The target is a SiaC family regulatory phosphoprotein domain-containing protein.

Target sequence: MEKHVIQEELKNCPGIVYYPDTNQLELVGRSIPENPELIFRRLDEWITLHFEKNKALNINIQLEYINSGSSKYLYEILKRLTGFGRSGNDVKMKWLYEEDDEAMLELGEHYRDTAGIPLQIEMIV

Starting antibody Fv, with heavy (HC) and light (LC) chains each numbered sequentially: VH: QVQLVQSGAEVKKPGASVKVSCKASGYTFTFYYIHWVRQAPGQGLEWMGYIYAGNGKTKYNEKFKGKATMTSDTSASTAYMELSSLRSDDTAVYYCARPGFPFGRALAYWGQGTTVTVSS VL: DIVMTQSPSTLSASVGDRVTITCKASQSIGNGLAWYQQKPGKAPKLLISDASNLESGVPSRFSGSGSGTEFTLTISSLQPDDFATYFCQQTKSSRYTFGQGTKLEIK

Here is the predicted structure of the unmutated complex.
């Protein structure tokens, strides 16, 4: 099945792509866009539609960098996905960080610890 | 509505300790890091470290490891920073500060500062 | 650690002038930069986050630009309230660092 591109990866915008064959949503790259609200609103709308017909989602988040403006919208996405999980859906969330990236590790830990967001935090090589 | 109110000025002798408090109000204390920033007389700003109020996890600027100890009391919505073995070059204004959002990094809210004077 | 270098150290200007303050990072910080204003005896005030995002309540004569290693704070028409010291801060690394400051004085 063909992938669904929610957001094309650009220099300053994260790539957001859904892979139906593995039920996998990938959020990758750098999130320093001029208008992060627009990007994350598109993702939020996609999540709504996805759970109208599906009861599961796997999401991998592998960001090289995220600015403060984007980080608040990502929090709202993660909180909403946690809510779907609590409502009986099978939601798995991975936070992938590069070796020696203290800032991304700390952000993942902060998300996990603040509102019970069940991130699986993993180092990648 | 967000406020960080710090304890008053302190005058100390070399070798003493001081504990500065930072009482938070107007927000969920356990969601935020509290940062501590130093400004020596006539000098710039130096980041000293932070504490995550939700679980007490700390990170220190290497320069202040062993000098500063950061703690918090969630029941009092108060962060603390203790400076040990004070020297005259620890004379400074010490600020607590909080990001604008839990996951932001720019420091939008600041305490009024606490002047610590160390004189022999 | 990422070293932040501001220029100039001191700037004399008149009301109505356009002023520009520069901040250079020792390595790329993306757009992870904040600008603060500080008046004597007061805590710093956040003006700009993420290099160019104006904080709520900050006058529109303030603007920020840049990415990577070079950043500018611009005041398009200097007002009496703008005479202060300005600091940049990199916000990319969790080992935060500030520039040394730029004092903006009345000419």
């Amino acid at each position: 099945m063909e992938k669904h591109v929610i957001q094309e990866e650009l220099k300053n915008c994260p790539g957001i792509v859904y892979y139906p064959d593995t039920n996998q949503l990938e959020l990758v790259g750098r999130s320093i866009p001029e208008n992060p609200e627009l990007i994350f609103r598109r993702l939020d709308e996609w999540i709504t539609l996805h759970f109208e017909k599906n009861k599961a989602l796997n999401i991998n988040i592998q960001l090289e960098y995220i600015n403060s403006g984007s980080s608040k919208y990502l929090y709202e996405i993660l909180k909403r996905l946690t809510g779907f999980g609590r409502s009986g859906n099978d939601v798995k969330m991975k936070w992938l960080y590069e070796e020696d990236d203290e800032a991304m590790l700390e952000l993942g830990e902060h998300y996990r610890d603040t509102a019970g967001i069940p991130l699986q935090i993993e180092m990648i090589v | 509505q967000v406020q960080l109110v710090q304890s008053g000025a302190e005058v100390k002798k070399p070798g003493a300790s001081v504990k500065v408090s930072c009482k938070a109000s107007g927000y969920t204390f356990t969601f935020y890091y509290i940062h501590w920033v130093r400004q020596a007389p006539g000098q710039g700003l130096e980041w000293m470290g932070y504490i995550y109020a939700g679980n007490g996890k700390t990170k220190y600027n290497e320069k202040f490891k062993g000098k500063a100890t950061m703690t918090s009391d969630t029941s009092a919505s108060t962060a603390y920073m203790e400076l040990s073995s004070l020297r005259s070059d620890d004379t400074a204004v010490y600020y607590c500060a909080r990001p604008g959002f839990p996951f932001g990094r720019a420091l939008a809210y600041w305490g009024q500062g606490t002047t610590v004077t160390v004189s022999s | 650690d990422i070293v932040m270098t501001q220029s100039p150290s001191t700037l004399s200007a008149s009301v109505g002038d356009r002023v520009t303050i520069t901040c250079k990072a020792s390595q790329s910080i993306g757009n992870g930069l904040a600008w603060y204003q500080q008046k004597p005896g007061k805590a710093p005030k956040l003006l700009i986050s993420d290099a160019s995002n104006l904080e709520s309540g900050v006058p529109s004569r303030f603007s920020g630009s840049g990415s990577g290693t070079e950043f500018t704070l611009t005041i398009s028409s200097l007002q009496p309230d703008d005479f202060a010291t300005y600091f940049c801060q990199q916000t990319k690394s969790s080992r935060y660092t500030f520039g040394q400051g730029t004092k903006l004085e009345i000419k």

Binding outcomes here are judged from the interfaces of predicted structures, so both are computed, not measured.

## Round 1

HC Pro102Asn with LC Ile29Leu makes the modelled interaction much weaker. In the parent sequence, HC Pro102 in CDR-H3 forms a backbone hydrogen bond to target His110, while LC Ile29 only grazes target Tyr65. The variant cannot be placed reliably on the target. Proline's rigidity may hold the loop in shape, but the two substitutions' effects cannot be separated.

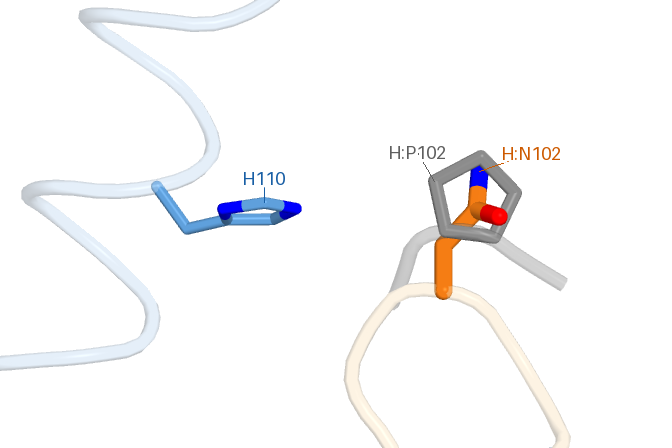
HC Pro102Asn beside target His110, with the old side chain gray, the new one orange and the target blue. These views use one predicted model apiece and draw its polar contacts as dashes; the description keeps to bonds found in a majority of the models.

## Round 2

With HC Phe31Leu and LC Ile29Met, the design is predicted to bind better and becomes the parent sequence. HC Leu31 keeps the backbone hydrogen bond to target His110 but loses the packing against target Thr114. LC Met29 brushes target Tyr65, as isoleucine did. These contacts do not explain the gain.

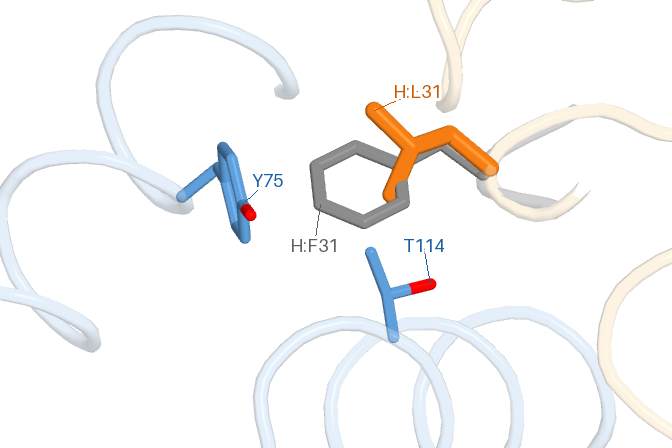
HC Phe31Leu with target Tyr75 and Thr114.

## Round 3

HC Leu31Phe leaves predicted binding essentially unchanged, so the parent sequence keeps leucine. The ring restores packing on target Thr114, and the backbone bond to target His110 persists. Since either residue serves here, LC Met29 probably accounts for the gain in round 2.

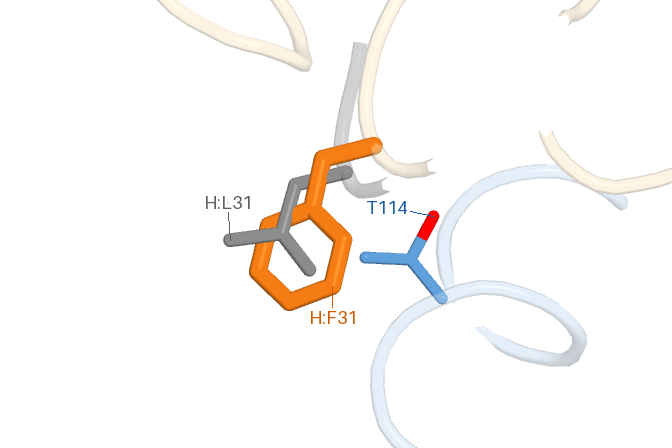
HC Leu31Phe next to target Thr114.

## Round 4

The variant carrying LC Asp50Ala and LC Arg95Ser is predicted to bind far worse. LC Asp50 normally rests against target Asn67 and Ser68 and hydrogen bonds to the backbone of target Ser68 and Gly69. LC Arg95 forms a salt bridge with target Glu102. Both charged groups are removed, and either loss could explain why no dependable complex emerges.

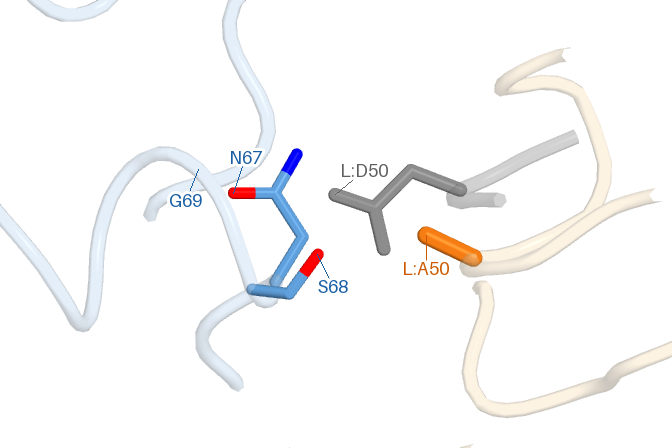
LC Asp50Ala with target Asn67, Ser68 and Gly69.

## Round 5

Combining HC Lys59Tyr and HC Pro102Leu sharply weakens the modelled interaction. HC Lys59 makes salt bridges with target Glu102 and Glu106, which neutral tyrosine cannot reproduce. Leucine replaces the HC proline whose backbone bonds to target His110. The variant's binding geometry is uncertain, and lost charge, altered loop shape or both may be responsible.

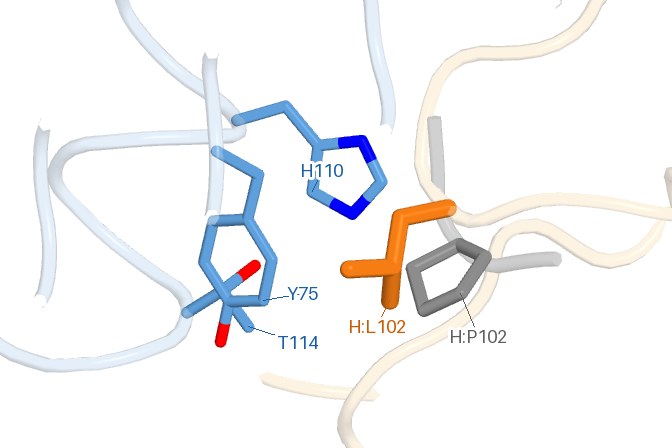
HC Pro102Leu laid onto the parent's pose, with target Tyr75, His110 and Thr114.

## Round 6

HC Leu31Ser alone makes predicted binding far worse. The parent's leucine bonds to target His110 through its backbone, which serine could do in principle, yet the variant has no trustworthy bound arrangement. As leucine and phenylalanine perform alike, this position seems to need hydrophobic bulk, perhaps to support CDR-H1.

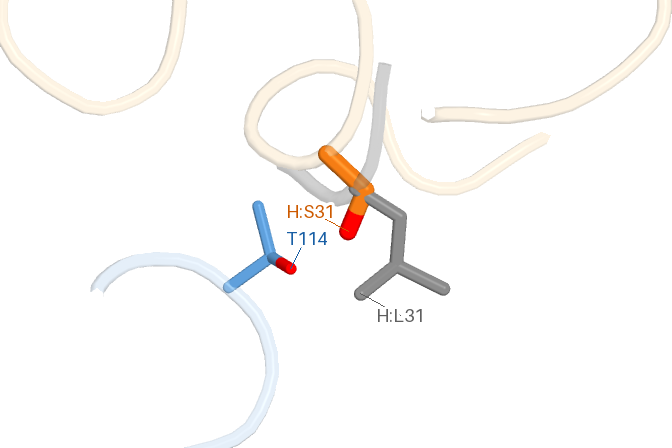
HC Leu31Ser near target Thr114.

## Round 7

After HC Lys59His and LC Ser94Tyr, the modelled interaction gets much weaker. HC His59 has no lasting target contact, so the salt bridges to target Glu102 and Glu106 disappear. In the parent sequence, LC Ser94 sits against target Ala103 and hydrogen bonds to Glu106. The larger tyrosine instead lies against target Glu106, Leu107 and His110, bonding to the histidine.

HC Tyr50 also loses its bond to target Glu106, HC Leu31 loses its bond to target His110, and HC Tyr52 shifts toward target Asp113 and Thr114. The new contacts apparently cannot compensate for the disrupted network around the glutamates, though neither substitution is tested alone.

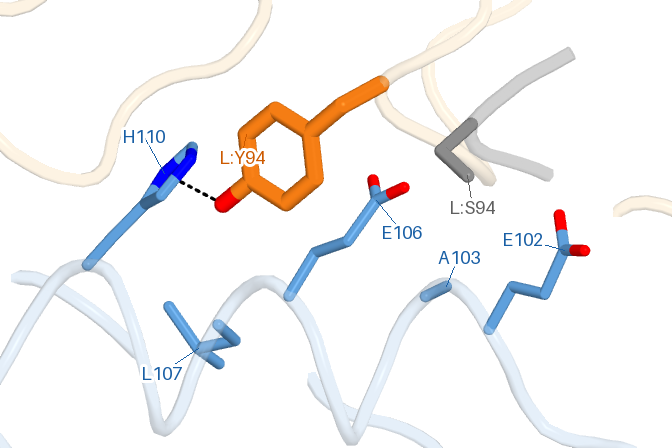
LC Ser94Tyr among target Glu102, Ala103, Glu106, Leu107 and His110.

## Round 8

LC Met29Ser is predicted to bind worse. The marginal contact with target Tyr65 fades, LC Gly32 gains a backbone hydrogen bond to that tyrosine, and HC Arg105 loses its backbone bond to target Ser68. These indirect changes suggest that methionine helps position CDR-L1 in a way that small, polar serine does not.

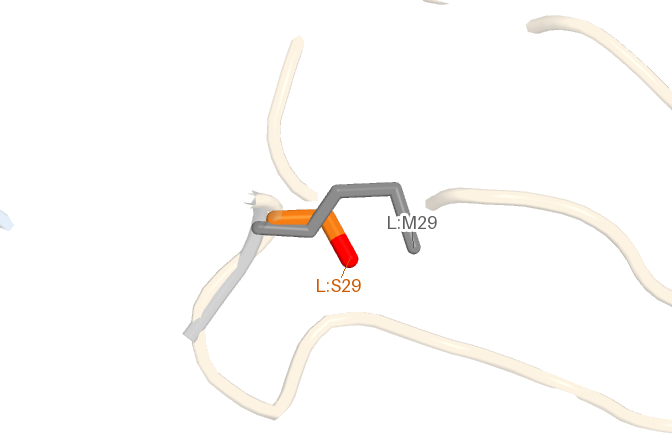
LC Met29Ser, with no target residue near enough to draw.

## Round 9

LC Gly30Tyr makes the modelled interaction much stronger and enters the parent sequence. Glycine, lacking a side chain, scarcely reaches target Arg30 and Ile32. Tyrosine packs against both, as well as target Glu64 and Tyr65, and hydrogen bonds to Glu64. Its ring probably covers previously unused loop surface, while its hydroxyl suits the nearby carboxylate.

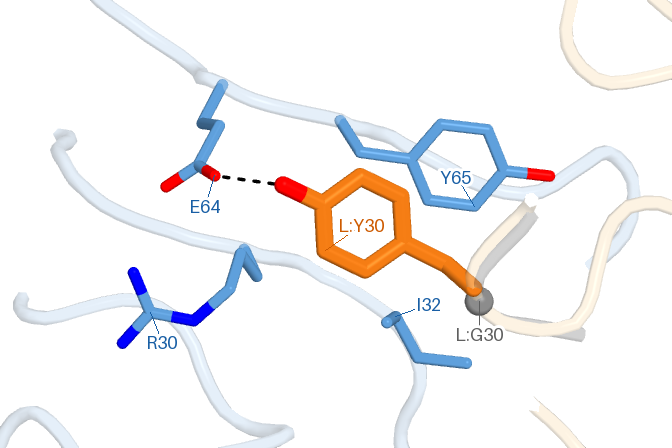
LC Gly30Tyr with target Arg30, Ile32, Glu64 and Tyr65.

## Round 10

With LC Asp50Lys, predicted binding becomes far worse. The parent's aspartate hydrogen bonds to the backbone of target Ser68 and Gly69, whereas the variant yields no reliable complex. A short carboxylate is well suited to accepting bonds from backbone amides. Neither lysine nor the alanine of round 4 can do so, which may underlie both results.

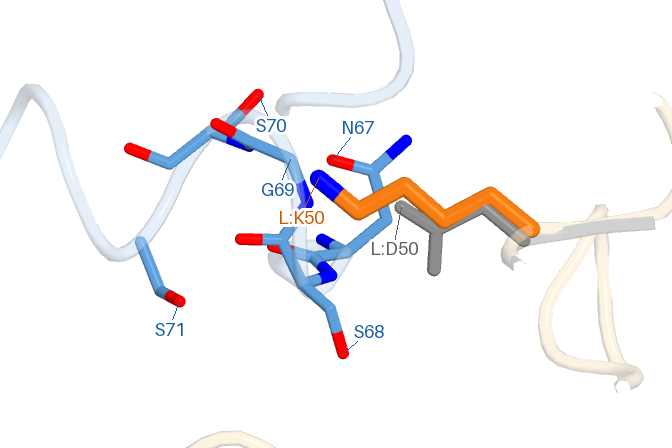
LC Asp50Lys laid onto the parent's pose, with target Asn67 through Ser71.

## Round 11

HC Phe103Thr together with LC Gly32Leu greatly weakens the modelled interaction. HC Phe103 nestles among target Tyr75, Leu107, His110, Tyr111 and Thr114, with a backbone bond to target Ser71. Threonine still bonds to that serine but no longer reaches target Leu107 or Thr114. LC Leu32 trades glycine's backbone bond to target Tyr65 for packing on target Tyr65 and Asn67.

Nearby, HC Leu31 and HC Tyr52 lose contact with target His110, while HC Tyr50 gains it. An underfilled hydrophobic patch is a plausible cause, although the LC substitution may contribute.

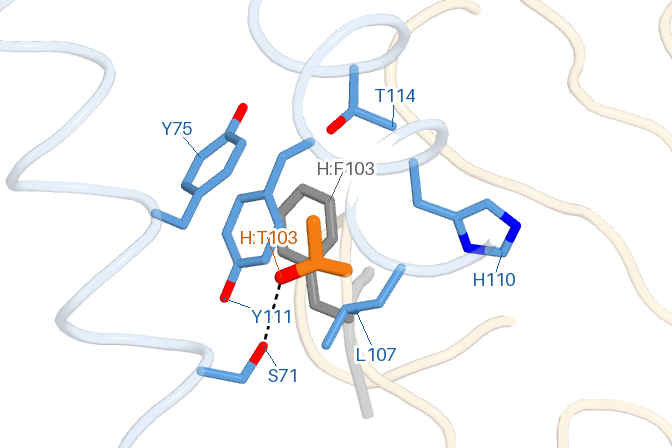
HC Phe103Thr with target Ser71, Tyr75, Leu107, His110, Tyr111 and Thr114.

## Round 12

Pairing HC Phe103Leu with LC Tyr30Trp gives a design predicted to bind far worse. Though hydrophobic, HC Leu103 also misses target Leu107 and Thr114, and it lacks the bond to target Ser71. LC Trp30 covers the same residues as tyrosine but drops the hydrogen bond to target Glu64. HC Leu31 loses its contacts, while HC Tyr52 and HC Lys57 engage target Asp113. Both substitutions look conservative, yet each gives up specific contacts, and either could matter.

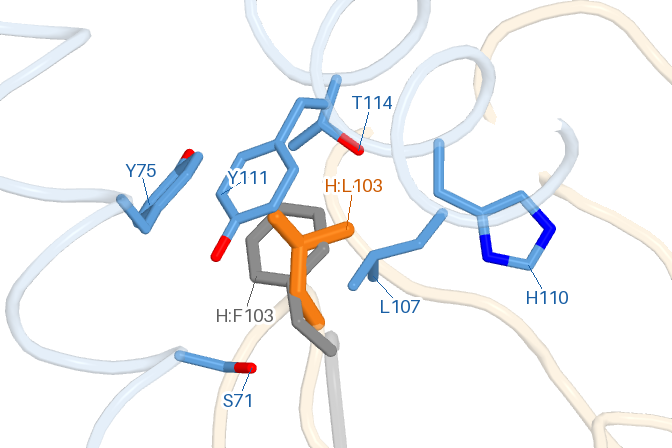
HC Phe103Leu with target Ser71, Tyr75, Leu107, His110, Tyr111 and Thr114.

## Round 13

HC Tyr33Gly has little effect on the modelled interaction and is not carried forward. The ring's packing on target His110 vanishes, but HC Tyr50 now leans against that histidine and hydrogen bonds to it. HC Leu31 loses its contacts, and HC Tyr52 swaps its bond to target Thr114 for packing. Compensation by a neighbouring tyrosine may explain why so large a side chain is dispensable.

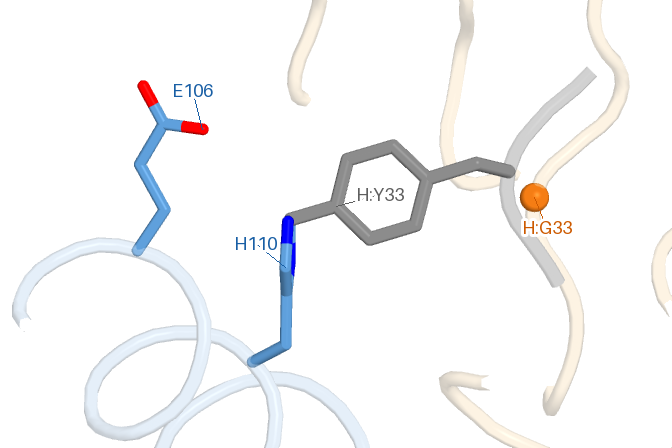
HC Tyr33Gly beside target Glu106 and His110.

## Round 14

HC Leu31Phe plus LC Asn31Asp strengthens the modelled interaction, and both substitutions are kept. HC Phe31 makes the same contacts with target His110 and Thr114 that leucine makes in this parent sequence. LC Asp31 retains asparagine's packing on target Ile32, adds packing on target Asn67, and hydrogen bonds to target Tyr65 and Asn67. Meanwhile, HC Asn55 loses its bond to target Asp113. Because HC Leu31Phe is neutral in round 3, the aspartate is the likelier source of the gain, although it is not tested alone.

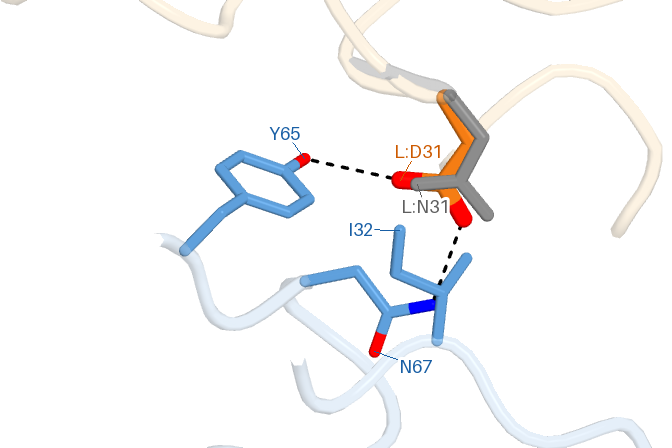
LC Asn31Asp with target Ile32, Tyr65 and Asn67.

## Overall design

The best design comes from round 14: VH: QVQLVQSGAEVKKPGASVKVSCKASGYTFTFYYIHWVRQAPGQGLEWMGYIYAGNGKTKYNEKFKGKATMTSDTSASTAYMELSSLRSDDTAVYYCARPGFPFGRALAYWGQGTTVTVSS VL: DIVMTQSPSTLSASVGDRVTITCKASQSMYDGLAWYQQKPGKAPKLLISDASNLESGVPSRFSGSGSGTEFTLTISSLQPDDFATYFCQQTKSSRYTFGQGTKLEIK

It differs from the start by LC Ile29Met, LC Gly30Tyr and LC Asn31Asp, all in CDR-L1, and is predicted to bind far better, in a confidently modelled complex.

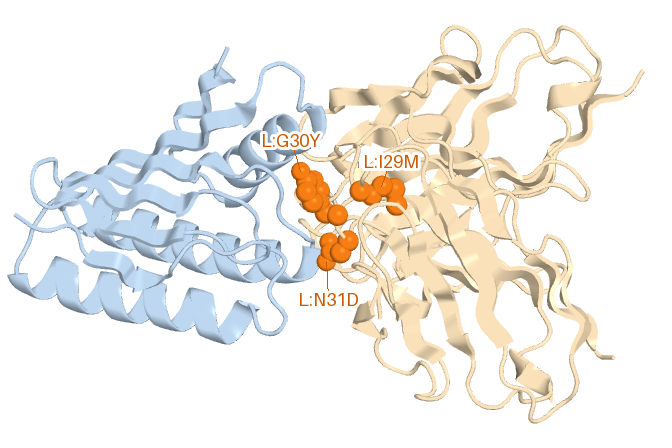
The final complex, with the target pale blue, the binder pale orange and side chains differing from the start as orange spheres.

## What the predictions favor

Against the target's loops, the predictions favor tyrosine at LC 30, combining a ring with a hydrogen bond donor, and short carboxylates at LC 50 and probably LC 31. Methionine is preferred at LC 29 despite little direct contact.

Against the target's helices, they favor aromatic HC Phe103 beside rigid HC Pro102, with positive HC Lys59 and LC Arg95 and small, polar LC Ser94 facing the acidic patch at target Glu102 and Glu106. These preferences rest on paired substitutions and are individually less certain. HC 31 accepts leucine or phenylalanine, and HC 33 can lose its ring.

The models argue against serine at HC 31 or LC 29 and against reversing the charge at LC 50. More tentatively, they discourage shrinking HC Phe103, replacing HC Pro102 or removing the positive charges opposite the target's glutamates.